# Designing a minibinder for RNA polymerase subunit sigma-24

How can a small protein cover greasy side chains that lie among charged ones? That is the problem posed by this largely helical site on RNA polymerase subunit sigma-24 from unclassified Acidobacteriota, where leucines and aromatic rings sit beside glutamates and arginines. All structures and changes in binding described here are computed by a model, not measured.

Target sequence: MEFEAIARQYSGMLYRHIHRMVGNREDAQDILQDVLLLIFRKLHTFRGDASMKTWVFRIASNRAIDFIRQSRRRPTEALDEKLATKESPLAFTQRQAEIDALGHALDQLPAEQRQVVILKEIDGLTFREISEITQIPENTAKTRMYTSLRKLRDILADNPDPETPDKQEMQK

Starting binder: MIDLRVAVLMRLFSQNPDLYRRLEEAVAEAMAKGNATSDEILDALMDVMEDDIDNDDDDDRRRRRRR

The predicted pose of the binder on its target:
């Protein structure tokens, strides 16, 4: 399989994974470029003992974790919060508000917990594949997934409840 | 009535339609009891998600071994 076909097939999925992990477009783009270069350099050594999907996700996810670990050790006071966000989200889209809240909650998970959740539910990998990517035992990955979902529940509870939409609906 | 926490957690599973449907059923069943608190609905979701975690990996192992 030639590199251009692999990049076309996987770059979007790898970007999504990396971006959900690091929470910053510029960093995710830089990491993706490093990942694609590494895939290009190592493709001739790929023997098919593992799936291509697992192999590319291992490279991408490990690089994202390394980036997060390095950033946590450095002072990152100037983390770029100025994403090029559009000034007018679609006001009637409840779906978009839920997606944004999910992203914010994922950003608050510890990196290792966030990794398992993203690999499992966004990237569609099995716990065996997650174990291969992360180097933790399968049962540990399952426990981490459960613990992470509970932490997401707690993170969302710290979000102030929108003032009772039932009360507003009752008024109408 | 769906708590925002429930809606956001269910959004996480939108790429997994079989699990998403089971989660919807669990929410509906809990709400049909008429007195379910948001925490009780969330507990029902956690039970479904835990069951899915335990079963999904075992099923993949069996299918991989046979195939």
């Amino acid at each position: 399989m030639e590199f251009e076909a692999i990049a076309r097939q996987y770059s979007g999925m790898l970007y999504r994974h990396i971006h959900r992990m690091v929470g910053n477009r510029e960093d995710a783009q830089d990491i993706l470029q490093d990942v694609l270069l590494l895939i290009f350099r190592k493709l001739h050594t790929f023997r098919g003992d593992a799936s291509m999907k697992t192999w590319v996700f291992r490279i991408a996810s490990n690089r994202a974790i390394d980036f997060i670990r390095q950033s946590r050790r450095r002072p990152t006071e100037a983390l770029d919060e100025k994403l090029a966000t559009k000034e007018s989200p679609l006001a009637f889209t409840q779906r978009q508000a839920e997606i944004d809240a999910l992203g914010h909650a994922l950003d608050q998970l510890p990196a290792e917990q966030r990794q398992v959740v993203i690999l499992k539910e966004i990237d569609g990998l099995t716990f065996r594949e997650i174990s291969e990517i992360t180097q933790i035992p399968e049962n540990t990955a399952k426990t981490r997934m459960y613990t992470s979902l509970r932490k997401l529940r707690d993170i969302l509870a710290d979000n102030p409840d929108p003032e009772t939409p039932d009360k507003q609906e009752m008024q109408k | 009535m769906i708590d925002l926490r429930v809606a956001v957690l269910m959004r996480l599973f939108s790429q997994n339609p079989d699990l998403y449907r089971r989660l919807e059923e669990a929410v509906a069943e809990a709400m049909a009891k008429g007195n379910a608190t948001s925490d009780e609905i969330l507990d029902a979701l956690m039970d479904v998600m835990e069951d899915d975690i335990d079963n999904d990996d075992d099923d993949d192992r069996r299918r991989r071994r046979r195939r």

Each trial makes replacements in the binder and is compared with the best design so far.

## The contact helices and the charged tail

Trial 1: What does R11Y+D56N do to the starting design?

Result: The predicted effect is negative, and the pair is dropped. In helix 1, binder Tyr11 still touches target Ile99 and Leu102 but loses arginine's contact with Arg95 and salt bridge to Glu98. Binder loop residue 56 gives up its bridge to target Lys120, and the binder shifts. Either replacement could be responsible.

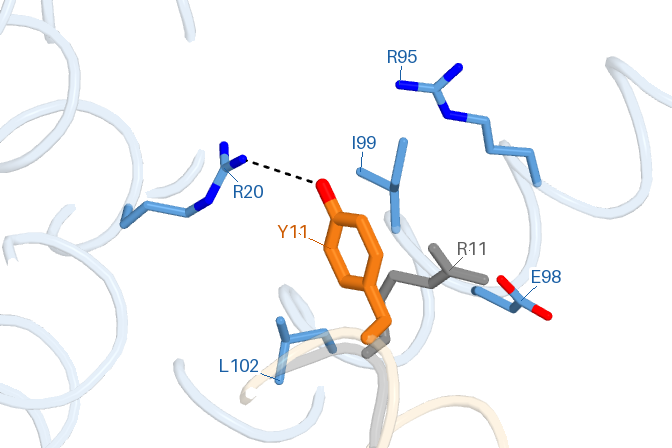
R11Y near target Arg95, Glu98, Ile99 and Leu102, with the old side chain gray, the new one orange and target residues blue. Each close-up shows one of several predicted models, with close polar atoms joined by dashes; the description keeps to bonds found in a majority of the models.

Trial 2: How does A7N+M46K fare?

Result: It is predicted to be deleterious and is discarded. Binder position 7 meets target Glu98 either way. In helix 3, binder Met46 lay against target Leu149 and Arg150, whereas lysine only grazes Arg153. A positive charge probably suits this arginine-flanked leucine poorly.

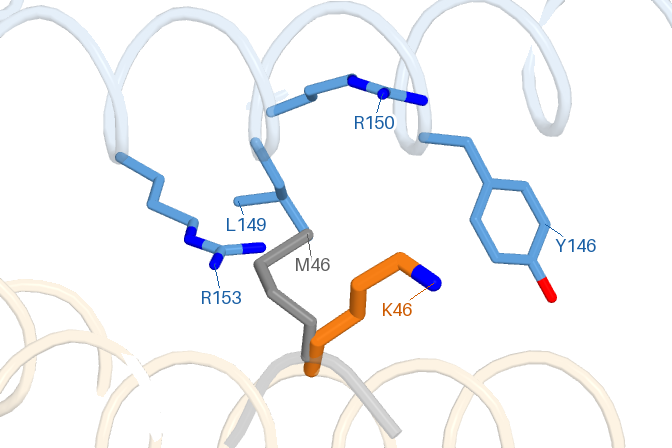
M46K beside target Tyr146, Leu149, Arg150 and Arg153.

Trial 3: What follows from E50R+R61Y?

Result: The predicted effect is positive, and both replacements carry forward. Binder Arg50 rests on target Tyr146 as glutamate did, while binder position 61, in helix 4, makes no lasting contact in either form. Arginine can stack favorably on aromatic rings, but the unchanged contacts leave the cause open.

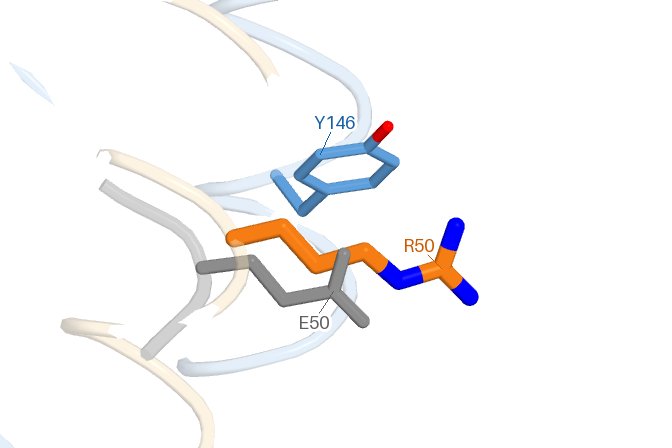
E50R beside target Tyr146.

Trial 4: What about D58E+R62N?

Result: The pair is predicted to be neutral and is not kept. Binder loop residue 58 no longer sits near the like charge of target Glu138, apparently to little effect, and binder position 62 stays off the interface.

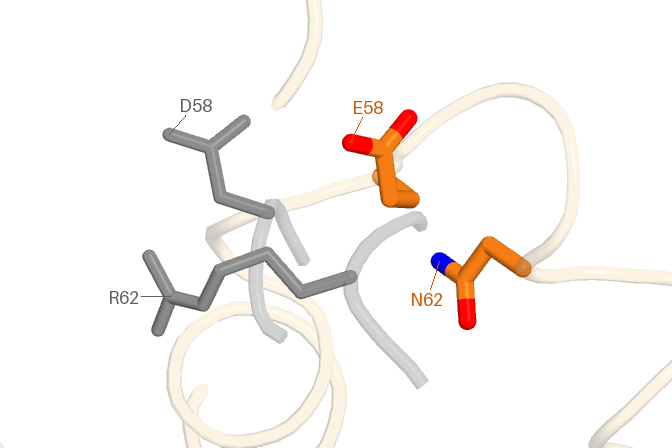
D58E+R62N, with the old binder overlaid on the new pose and no target residue near enough to draw.

## The target-facing sides of helices 1 and 3

Trial 5: What happens with L4I+R11Y?

Result: The predicted effect is negative, so the best design so far stands. Binder Leu4 touched target Pro162, but isoleucine finds no stable partner. Binder Tyr11 again keeps target Ile99 and Leu102 while losing Arg95 and Glu98. Suspicion falls on tyrosine, although it has not been tested alone.

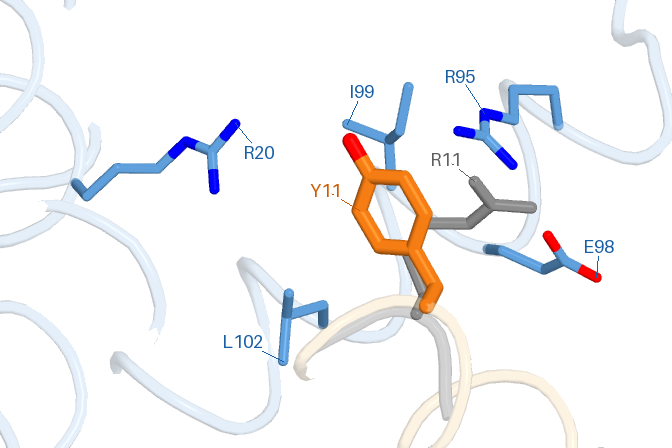
R11Y among target Arg95, Glu98, Ile99 and Leu102.

Trial 6: How does R11I+R50H compare?

Result: It is predicted to be deleterious and is set aside. Binder Ile11 touches target Glu98, Ile99 and Leu102 but cannot form a salt bridge. Binder His50, shorter than arginine and mostly uncharged, stays on target Tyr146. The two effects cannot be separated.

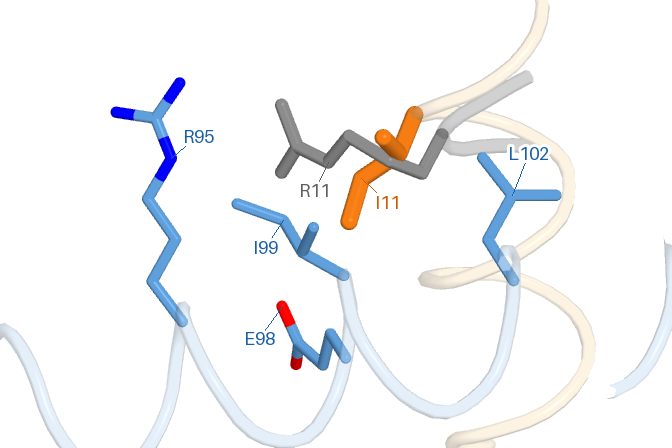
R11I with target Arg95, Glu98, Ile99 and Leu102.

Trial 7: What does L42Y+I53F do in helix 3?

Result: The predicted effect is strongly negative, and neither is kept. Binder Tyr42 stays against target Arg153 and adds a hydrogen bond to the backbone of Leu149. Binder Phe53 keeps target Phe127 and Met145 but trades Lys142 and Tyr146 for Leu149. One or both rings may be too bulky for this face.

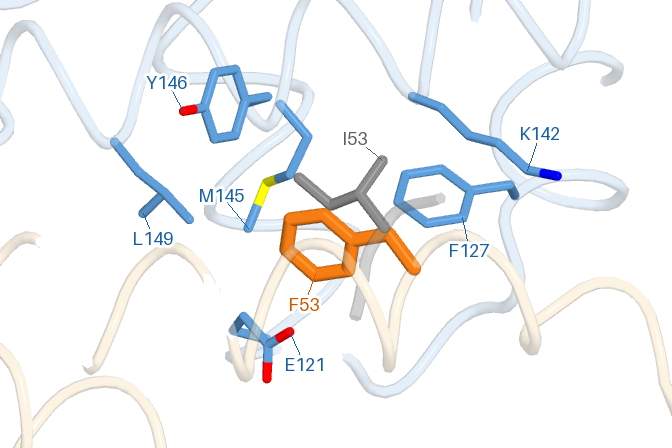
I53F among target Phe127, Lys142, Met145, Tyr146 and Leu149.

## Along helix 1

Trial 8: What comes of R11Q+L12D?

Result: The pair is predicted to be strongly deleterious and is dropped. The binder can no longer be placed reliably, so its new contacts are unknown. Binder Leu12 had nestled among target Leu102, Val117, Glu121 and Ile122. Burying aspartate among greasy groups and beside another acid is plausibly costly.

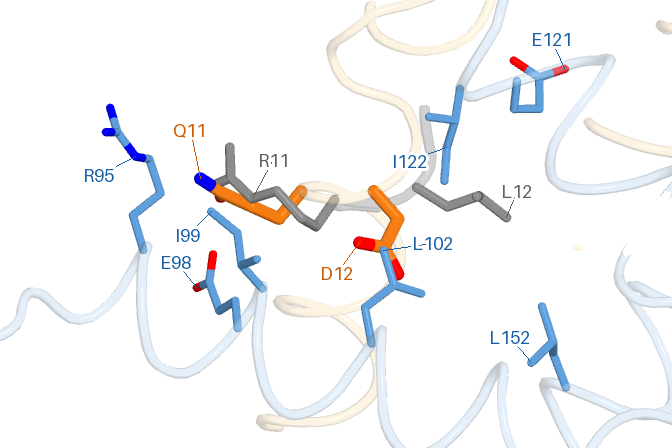
R11Q+L12D overlaid on the earlier pose, near target Glu98, Leu102, Glu121 and Ile122.

Trial 9: What is the effect of F13L+R62L?

Result: The predicted effect is strongly negative, and the pair is discarded. Binder Phe13 spanned target Glu121 and Leu149, while leucine reaches only Glu121. Since binder position 62 remains out of contact, losing the ring is the likelier cause.

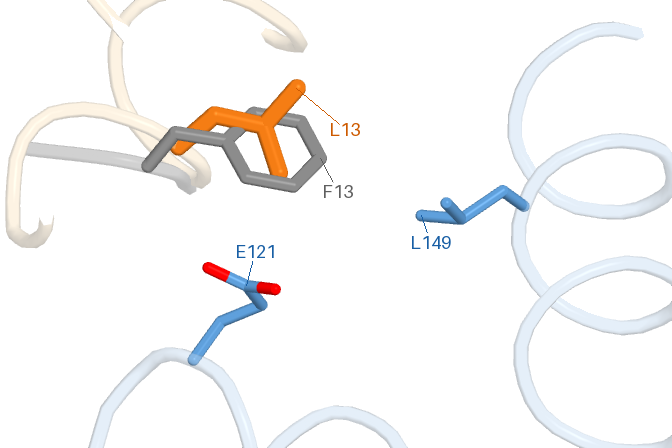
F13L with target Glu121 and Leu149.

Trial 10: How does V8A+L9M fare?

Result: It is predicted to be beneficial and becomes the best design so far. Binder Ala8 keeps target Leu156 but releases Glu98, Ala101 and Leu102. Binder Met9 reaches target Leu149, Leu152 and Arg153 as well as leucine's partner, Leu156. Binder Leu4 also settles onto target Ala97, Glu98 and Ala101. A small side chain beside a long, flexible one may seat the helix better.

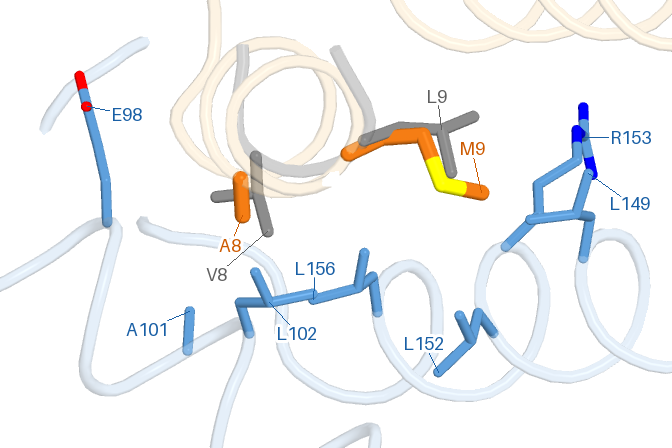
V8A+L9M among target Ala101, Leu102, Leu149, Leu152 and Leu156.

Trial 11: What happens with L12K+D43N?

Result: The predicted effect is strongly negative, and both are rejected. No dependable binding arrangement emerges. Asparagine cannot reproduce the salt bridge from binder Asp43 to target Arg153, and lysine brings charge to binder Leu12's largely nonpolar niche. Alongside trial 8, this suggests that the niche tolerates neither charge.

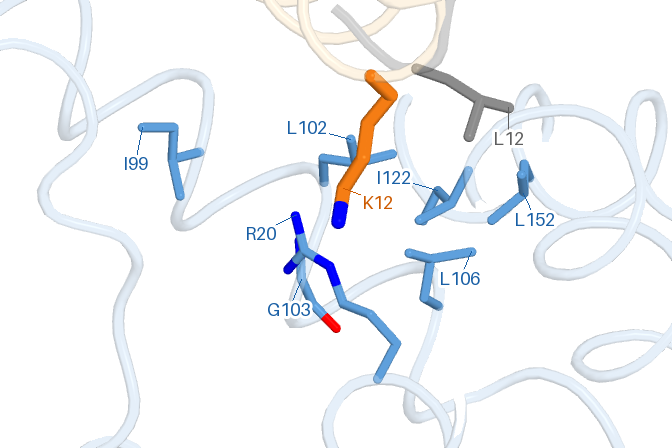
L12K overlaid on the earlier pose, near target Leu102, Leu106, Ile122 and Leu152.

Trial 12: What about R11N+A28R?

Result: It is predicted to be neutral and is not adopted. Binder Asn11 retains only target Leu102, and binder position 28, in helix 2, has no partner before or after. Binder Asp56 gains a backbone hydrogen bond with target Lys142. The bridge to target Glu98 appears dispensable here, so its loss alone may not explain the earlier setbacks.

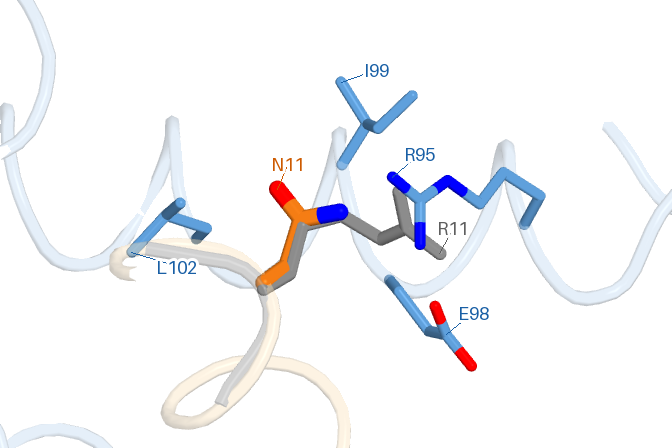
R11N near target Arg95, Glu98, Ile99 and Leu102.

## The helix ends and adjoining loops

Trial 13: What follows from I53D+D59P?

Result: The pair is predicted to be strongly deleterious and is dropped. Binder Asp53 keeps target Phe127 and forms a salt bridge to Lys120, but leaves Lys142, Met145 and Tyr146. Binder position 59 loses a glancing contact with target Arg128. The binder shifts, breaking hydrogen bonds to target Glu121 and Arg153. A new charge pair seemingly cannot replace isoleucine's nonpolar fit.

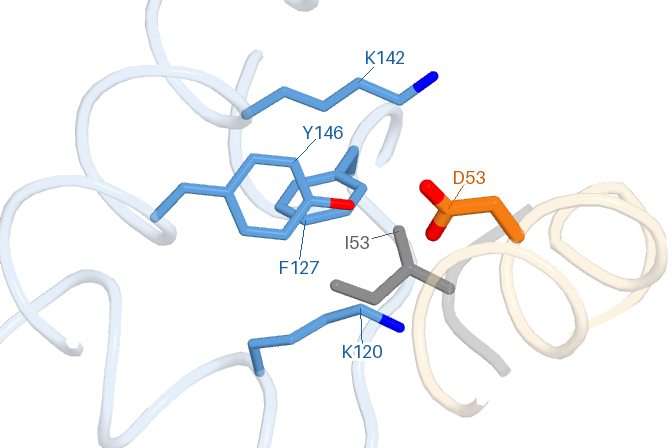
I53D near target Lys120, Phe127, Lys142 and Tyr146, with the old binder overlaid on the new pose.

Trial 14: How does V27Y+D56Y compare?

Result: The predicted effect is neutral, so neither carries forward. Binder Tyr56 exchanges a salt bridge with target Lys120 for packing against Lys120 and Thr126, and keeps Phe127, hydrogen-bonding to its backbone. The binder moves and its Ile53 loses target Phe127, perhaps cancelling any gain. Binder position 27 stays off the interface.

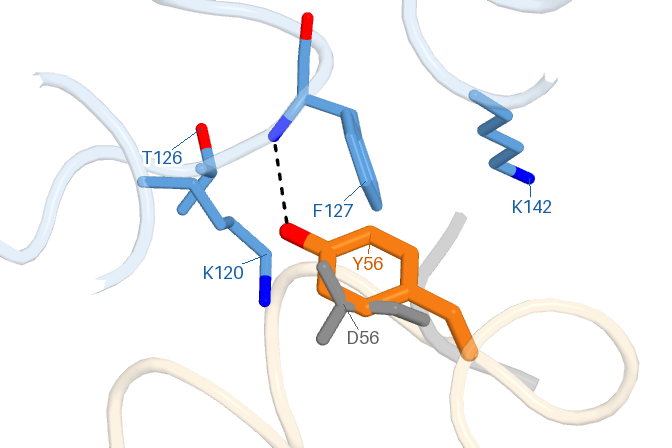
D56Y with target Lys120, Thr126, Phe127 and Lys142.

Trial 15: What does R50L+D59E do?

Result: It is predicted to be deleterious and is not kept. Binder Leu50 still lies on target Tyr146, and binder position 59 loses only its faint touch on target Arg128. With trials 3 and 6, this hints that arginine offers something beyond simple packing.

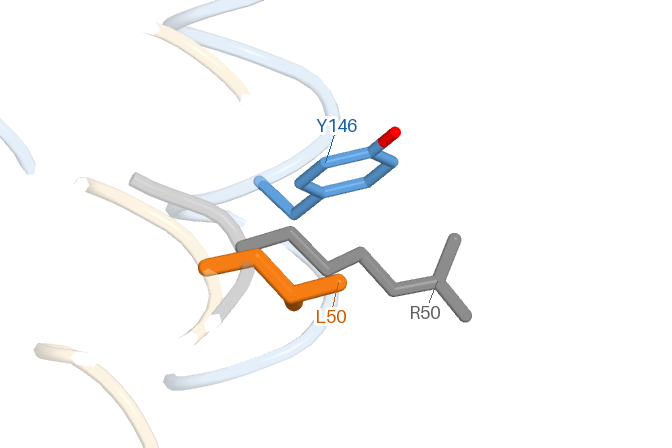
R50L beside target Tyr146.

Trial 16: What comes of R5P+D54F?

Result: The predicted effect is positive, and both carry forward. Binder Pro5, near the start of helix 1 where proline is more easily tolerated, keeps target Leu156 but loses Ala157 and Pro160. Binder Asp54 only brushed target Lys142, whereas phenylalanine lies against both Lys142 and Tyr146. Binder Asp39 also gains a salt bridge to target Arg153. The ring's packing is a plausible cause, though proline may contribute.

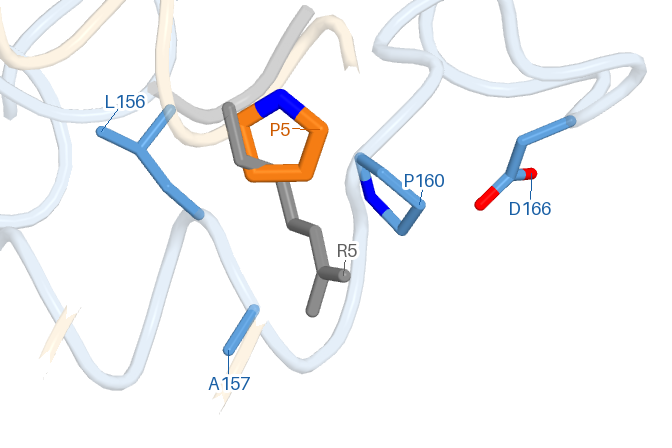
R5P near target Leu156, Ala157 and Pro160.

Trial 17: What is the effect of S14K+R62Q?

Result: It is predicted to be neutral and is left out. Binder loop residue 14, previously without a partner, now brings a positive charge near target Arg95 at no evident cost. Binder position 62 again makes no lasting contact.

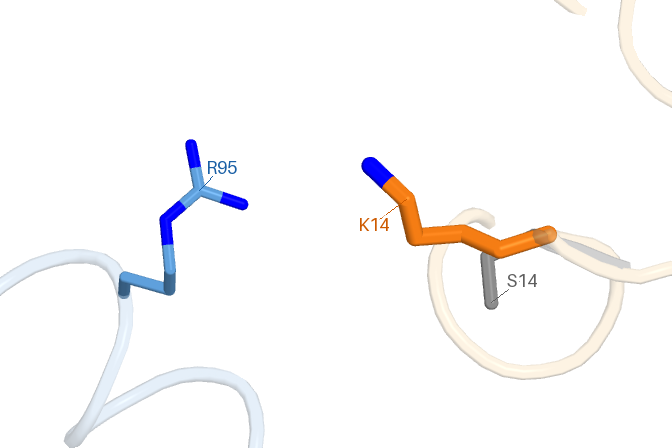
S14K beside target Arg95.

## The whole interface

The overall best design comes from trial 16 and carries R5P+V8A+L9M+E50R+D54F+R61Y. It is predicted to bind far better than the starting design, and its interface is modelled with confidence.

Final binder: MIDLPVAAMMRLFSQNPDLYRRLEEAVAEAMAKGNATSDEILDALMDVMRDDIFNDDDDDYRRRRRR

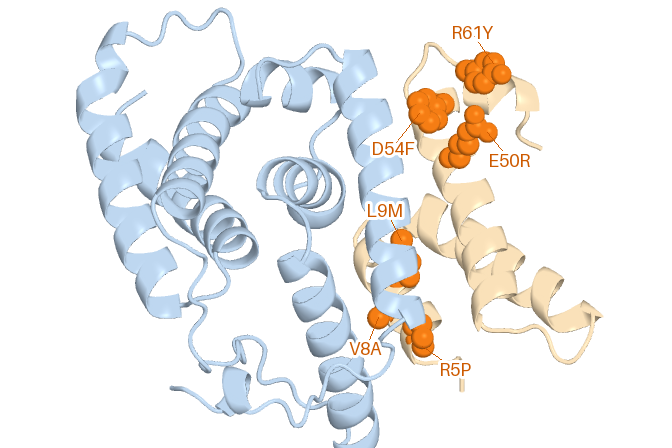
The final complex, with the target pale blue, the binder pale orange and side chains that differ from the start as orange spheres.

What does this target want from a binder? Replacements came in pairs, so preferences at single positions are inferences.

On binder helix 1, the predictions favor nonpolar side chains: Leu12 against target Leu102, Val117 and Ile122, aromatic Phe13 against target Leu149, and small Ala8 beside flexible Met9, which spans target Leu149, Leu152 and Leu156.

On binder helix 3, they favor Met46 over target Leu149, branched Ile53 against target Phe127 and Met145, and Arg50 and aromatic Phe54 around target Tyr146. The binder's acidic Asp39 and Asp43 pair with target Arg153.

The predictions argue against charge at binder position 12, lysine at 46, aspartate at 53, leucine at 13, and rings at 42 and 53 together. At position 11, arginine or asparagine appears acceptable, while variants with tyrosine or isoleucine fare worse. Overall, they favor preserving the close nonpolar fit, since an added hydrogen bond or salt bridge does not make up for disturbing it.